Fitting a minibinder to an S-protein homolog

This site on the S-protein homolog from Erythranthe guttata poses a mixed chemical problem. Its strands display aromatic rings beside positively charged arginines, so a binder has to cover greasy surface while accommodating charges that are at home in water. Every structure and binding outcome described here is computed rather than measured.

Target sequence: MASTHMNNFFYIFVIFFYLVHMIEATSFLRKHHIHIYNELPTNSASLFVYCASKDDVVANQRLNSGEQVSWSFRSNWIGTTLYFCRFRWGSKRCSFDVFRSNWLVTYGIENYLVREDGFYHKDGGDIYGVCYWS

Starting minibinder, 90 residues: MPTRTLTDDEIDRLRETADELFDPSNENVDESVGPYDVFRQAGIDIIVLTRRRPDGGDDPTTTVDLDDVRAADDPAAYLAERLAALDARA

The two are predicted to dock like this:
């Protein structure tokens, strides 16, 4: 009786320990921050920003020159995380993915800058265009 | 505010837009239909419906599933009903 009780208690602790470690392992998934900066000239018309994943709308707002919108999330194990954004500035439009888990390179912080000719991704000192207005 | 009735031209435009939404191509759909926008990011089965506000305020926006539009008896009418409902939020 006592030996069986001690064995059951031991197994409960082992299962609990593994569950806690599984939770901690999933919290080691890389956290990502997406930033969208409006670098348009002062007094520009506001930028319409809609950003979403399959499950969540994370931005649905106007963004004035000098403002930003940002959100954070953790990548899932199977690499299915995707955020897209749709932008409108007057009659000009851009839309593109701002994050996919299956990109060859992803960063903890993904910075997107809007300028008069379109959007740029900035990674430290490196910058490249991702969408030119259409 | 009461929902407006879409015009015949707007309904015809929605029929063309629905055909674009169903196309599995790698191109985004971003079409204006009267005061509304219909958007789908390529490869994503969510359609974003927007009522434009010329005054710079927040645009009323909702989403529908592509599968629901495809399953509707009349996809253009389905989209029209959802777009018109945004007027109440404008």

At the start, binder D30 and D37 form salt bridges with a cluster of target arginines, R86, R88 and R93. Binder F39, I44 and V48 gather around target F84. Each variant is compared with the parent, meaning the best design so far.

Problem: Does I46P cost us anything in binding?

Solution: Yes, predicted binding drops. Binder I46 sits in the third strand and rests against target K54, while the proline variant cannot be placed reliably. Proline lacks a backbone NH and may distort the strand. The parent stays.

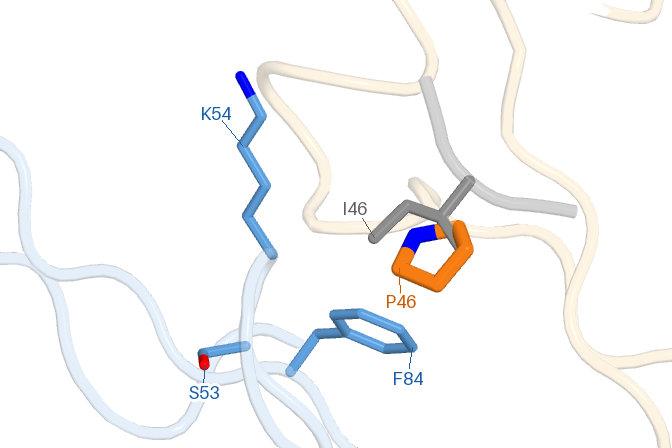
I46P laid onto the parent's pose near target S53, K54 and F84, with the old side chain gray, the new one orange and target residues blue. Dashes in these pictures mark polar contacts in a single prediction; the text follows the consensus of the predictions, so the two can differ.

Problem: Can the D37A variant out-bind the parent?

Solution: No, it is predicted to fall short. From the second strand, binder D37 pairs with target R86, R88 and R93. The alanine variant has no trustworthy pose, plausibly because those arginines lose a negative partner. D37 stays.

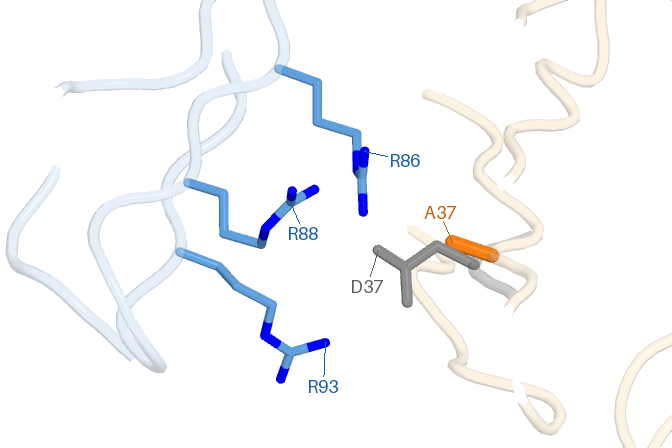
D37A beside target R86, R88 and R93.

Problem: Is S32Y/G56E predicted to bind more strongly?

Solution: No, it appears comparable and is not kept. Binder S32, in the first strand, hydrogen-bonds to target R93, and loop residue G56 grazes target S46 and R62. The variant's pose is uncertain, so contacts cannot explain the tie.

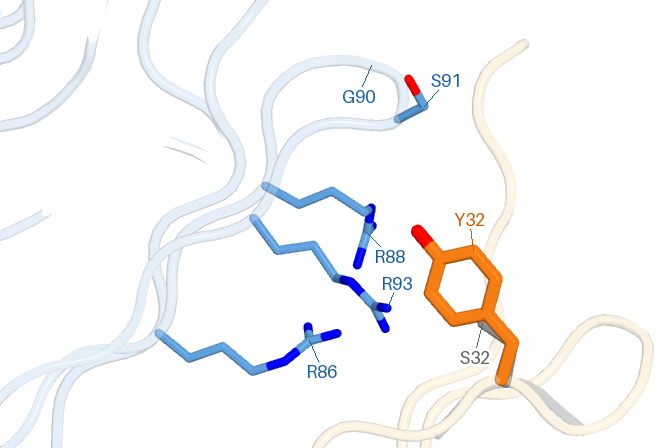
S32Y near target R86, R88 and R93.

Problem: Should D30W be carried forward?

Solution: Yes, it boosts predicted binding and becomes the parent. This first-strand position trades salt bridges with target R86 and R93 for a broad ring lying against R86, R93 and S95. Tryptophan stacks well with arginine, which may repay the lost charge. Elsewhere, binder T50 gains a hydrogen bond to target R86, binder I46 moves from target K54 to F84, and binder D37 loses its bridge to R93.

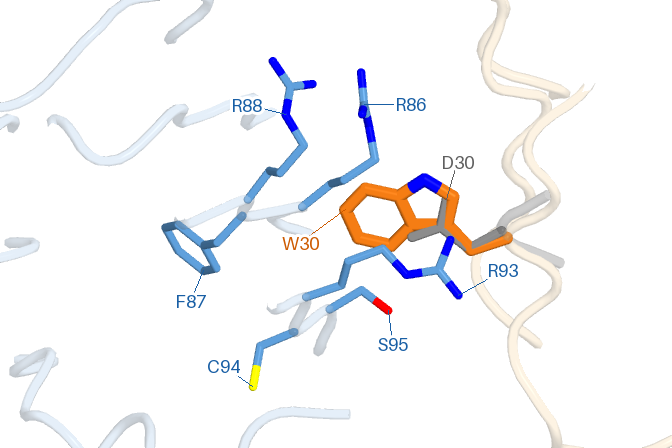
D30W beside target R86, R93 and S95.

Problem: With W30T, would the binder hold on more firmly?

Solution: No, far less firmly in the prediction, and no dependable pose emerges. Threonine probably does little for target R86 and R93, having neither a broad ring nor a negative charge. W30 stays.

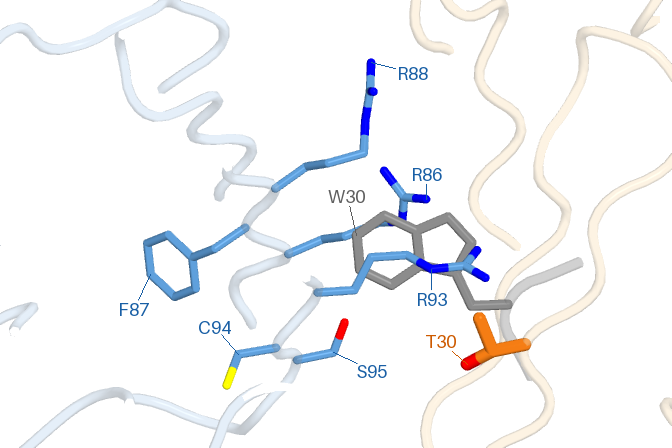
W30T beside target R86, R93 and S95.

Problem: Is W30K/V48I a gain in affinity?

Solution: No, computed affinity falls sharply, and the parent stands. Lysine puts positive charge where the ring meets target arginines, and isoleucine enlarges binder V48, which touches target Y50 and F84. Repulsion is plausible, but with paired changes and no reliable pose, neither can take the blame alone.

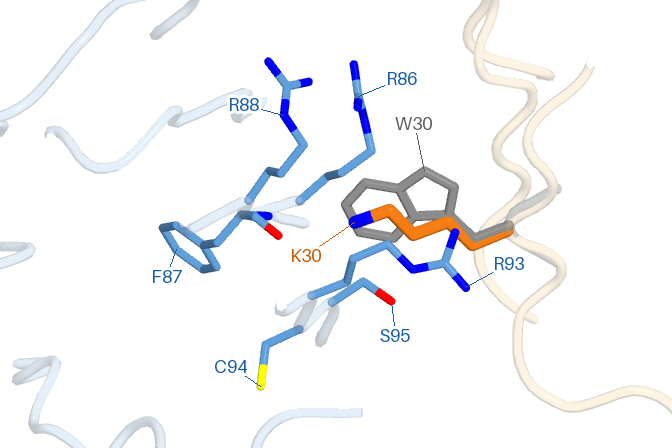
W30K laid onto the parent's pose near target R86, R93 and S95.

Problem: Does V48A cost us any binding?

Solution: Yes, the predicted loss is large. Binder V48 reaches from the third strand to target Y50 and F84, whereas the alanine variant finds no convincing placement. A lone methyl group is probably too small to fill the space against those rings. V48 stays.

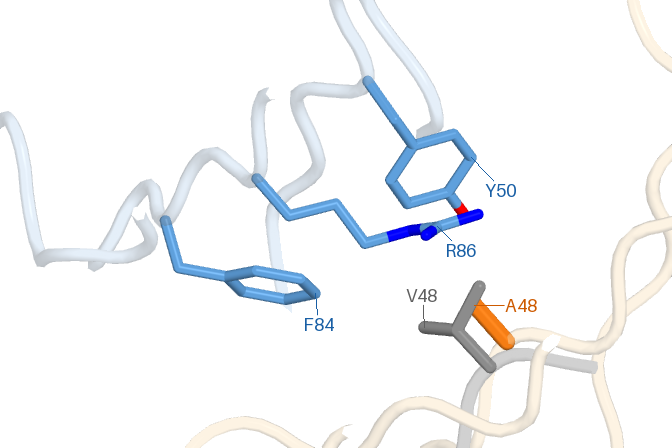
V48A near target Y50, F84 and R86.

Problem: Can T50I/T63R out-bind the parent?

Solution: Yes, by a wide predicted margin, and it becomes the parent. In the binder's third strand, position 50 exchanges a hydrogen bond to target R86 for hydrophobic contact with target F48. In the fourth, T63 only skims target Y50, but the longer R63 hydrogen-bonds to the target backbone at S53 and K54 and leans on V57.

Both pairings make chemical sense, since isoleucine suits an aromatic face and arginine readily donates to backbone carbonyls. However, the pose also shifts, with binder N28 and S32 gaining hydrogen bonds to target R86 and R88, respectively, and binder D37 losing its bridge to R86. Credit belongs to the changes jointly.

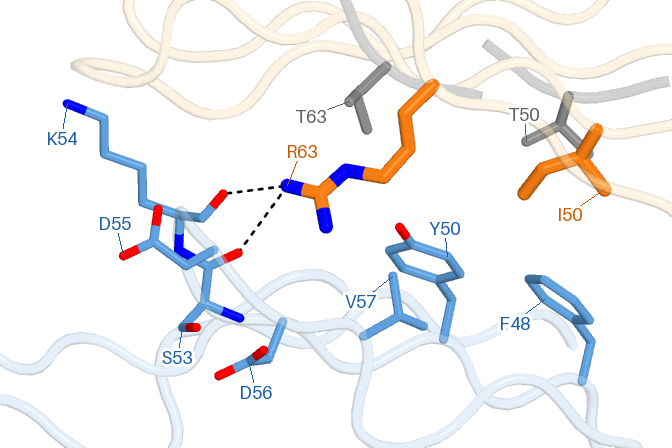
T50I/T63R with target F48, Y50, S53, K54 and V57.

Problem: Is D58N predicted to bind more strongly?

Solution: No, it appears comparable. Neither side chain at this binder loop position keeps steady contact with the target, which likely makes the charge dispensable. The parent stays.

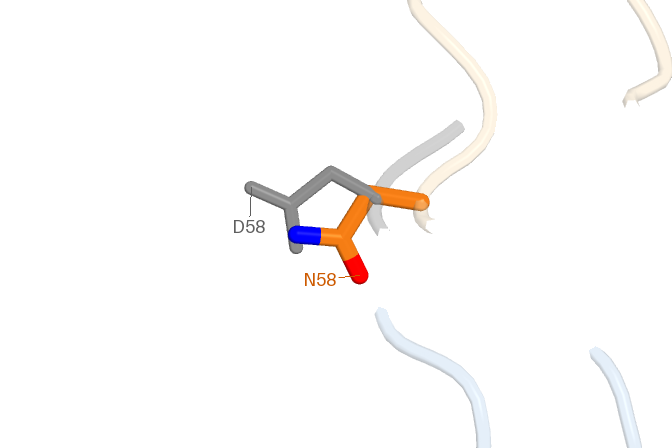
D58N, with no target residue close enough to be drawn.

Problem: Should N28W go into the next design?

Solution: No, it badly undermines predicted binding. Binder loop residue N28 hydrogen-bonds to target R86, while tryptophan settles against target S95 and F96. Binder D37 regains its bridge to R86, but both D37 and binder S32 lose their polar links to target R88. The bulky ring seems to rearrange the interface at a cost that its new contacts cannot cover.

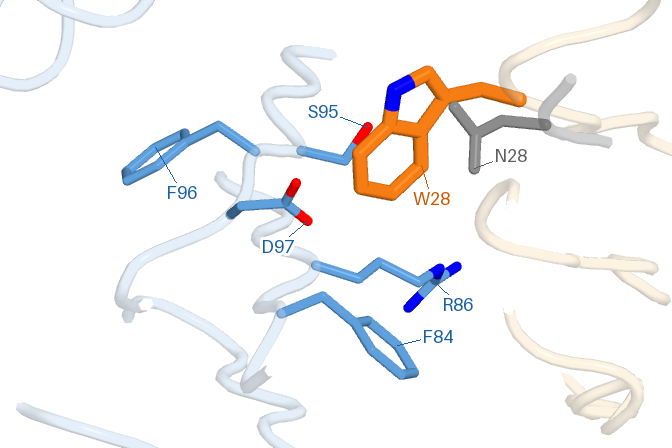
N28W near target R86, S95 and F96.

Problem: Would R52W/D59E give a firmer hold?

Solution: No, the modelled hold is far weaker, so both loop changes are dropped. Binder R52 sits against the like-charged target R88, and tryptophan removes that repulsion while touching target F48 and R88. Binder E59 keeps the aspartate's contact with F48 and its salt bridge to target R62. These reasonable-looking contacts do not explain the loss.

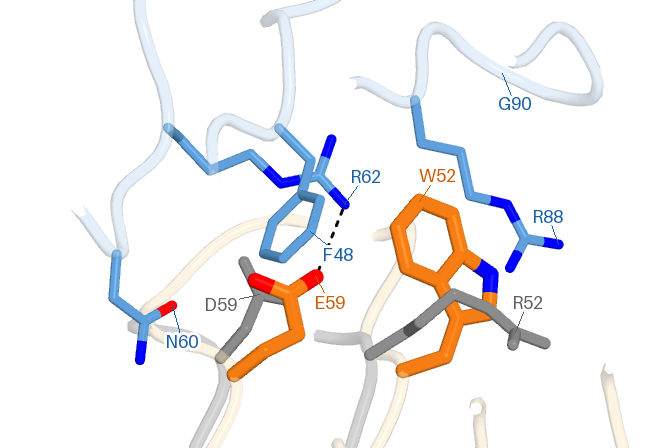
R52W/D59E near target F48, R62 and R88.

Problem: Is F39E a gain-of-affinity change?

Solution: No, it greatly reduces predicted affinity. In the parent, second-strand F39 lies against target Y50 and R86, and with glutamate the pose becomes uncertain. An acid might look attractive near arginine, but this position apparently needs the ring's nonpolar surface. F39 stays.

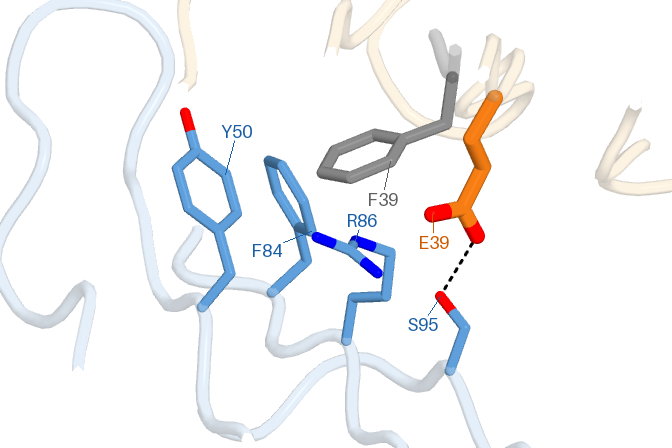
F39E among target Y50, F84, R86 and S95.

Problem: Does W30D cost us anything in binding?

Solution: No, it gains predicted binding and becomes the parent. The ring's contacts with target R86, F87, R93 and S95 give way to salt bridges with R86 and R93, while a backbone hydrogen bond to R93 persists. Binder S32 also bonds to R93 and binder D37 bridges to R86 again, although binder N28 and Q41 lose hydrogen bonds to R86.

This reverses the earlier preference for tryptophan. The two backgrounds differ only by T50I/T63R, so the shifted pose may let aspartate serve the arginines better.

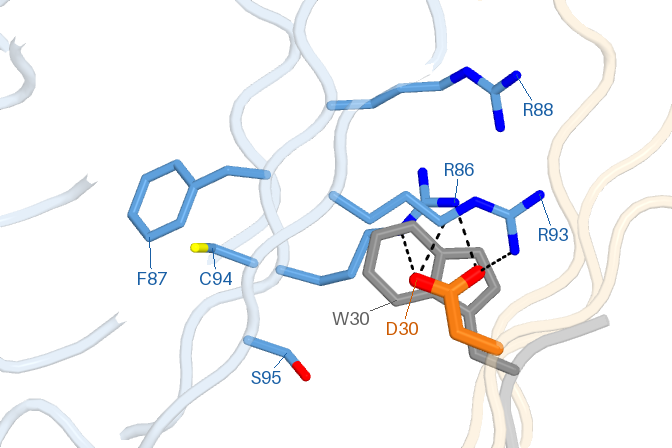
W30D beside target R86, F87, R93 and S95.

Problem: Can T17I/S32T out-bind the parent?

Solution: No, the prediction is a tie, and the parent stays. Binder position 17, in the first helix, has no lasting target contact either way. At position 32, threonine retains a hydroxyl and the hydrogen bonds to target R88 and R93, which probably explains the tolerance.

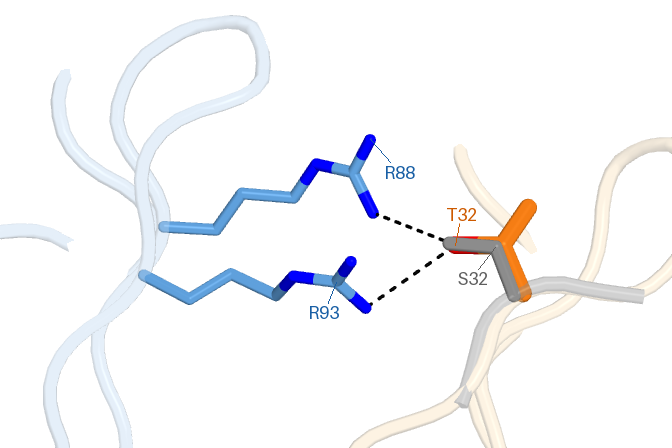
S32T beside target R88 and R93.

Problem: Is V48T/G57S predicted to bind more strongly?

Solution: No, it looks about equal and is set aside. Binder T48 has roughly valine's shape, keeps its contact with target Y50 and adds a hydrogen bond to it. In the binder loop, G57 brushes target R62, while serine makes no steady contact. Binder T61 also leaves Y50, so small gains and losses may cancel.

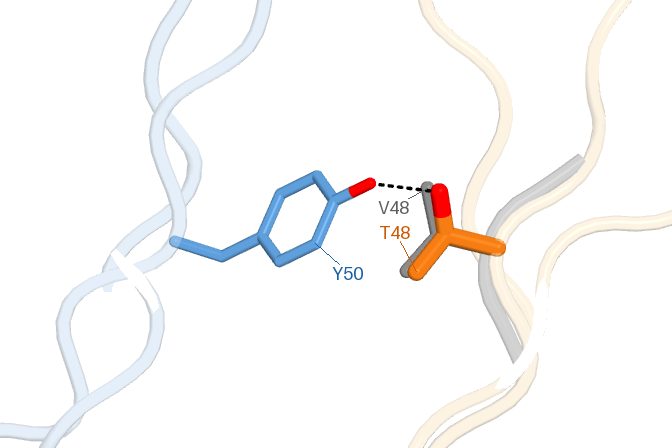
V48T beside target Y50.

Problem: Should T17I alone be carried forward?

Solution: It is optional, as predicted binding seems unaffected, and the parent is retained. Neither residue at this helix position engages the target. Binder T61 loses contact with target Y50 at no evident cost.

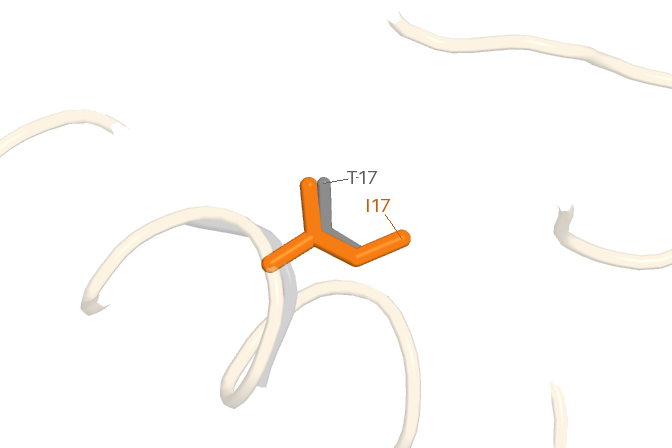
T17I, with no target residue near enough to be drawn.

Problem: With V48I/D59I, would the binder hold on more firmly?

Solution: No, it is expected to hold less firmly, and the parent stays. Binder I48 still touches target Y50. Binder I59 spreads across target F48, N60, Q61 and R62 and makes a backbone hydrogen bond to N60, but the salt bridge to R62 disappears, and binder I50 loses F48. Those losses may outweigh the gains, though neither change is tested alone.

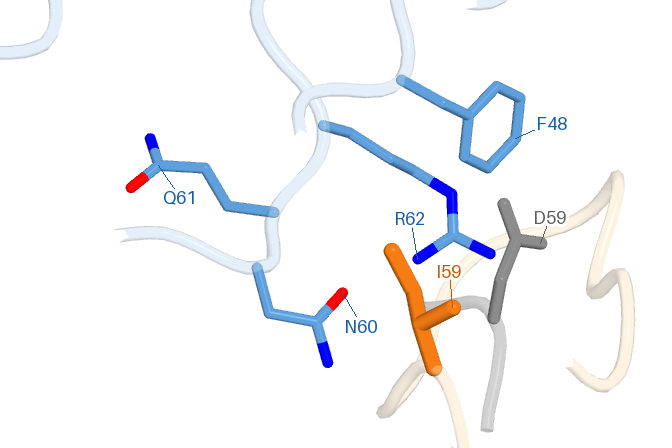
D59I near target F48, N60, Q61 and R62.

The best design overall is the start plus T50I/T63R, with aspartate back at position 30. It is predicted to bind far better than the start, and its interface is modelled with confidence.

Final sequence: MPTRTLTDDEIDRLRETADELFDPSNENVDESVGPYDVFRQAGIDIIVLIRRRPDGGDDPTTRVDLDDVRAADDPAAYLAERLAALDARA

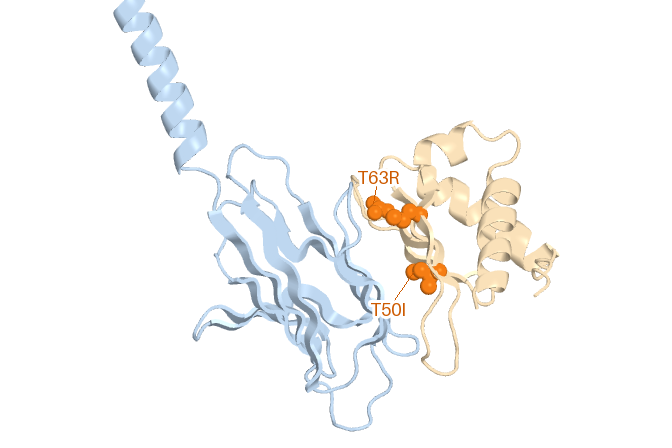
The whole final complex, with the target pale blue, the binder pale orange and the side chains changed by T50I/T63R as orange spheres.

So what does this target want? The predictions favor acids at binder positions 30 and 37 facing the target's R86, R88 and R93 cluster, with serine or threonine at 32 supplying hydrogen bonds. Tryptophan at 30 is preferred only before T50I/T63R, so that choice is worth retesting when the pose moves. Against target Y50 and F84, they favor the ring of binder F39 and a valine-sized side chain at 48. They also favor binder I50 and R63 as a pair, one covering target F48 and the other reaching the target backbone at S53 and K54.

In the binder, the predictions argue against proline at 46, alanine at 37 or 48, threonine at 30, glutamate at 39 and tryptophan at 28. Lysine at 30 and replacements for R52 or D59 also look risky, though that evidence comes only from paired changes.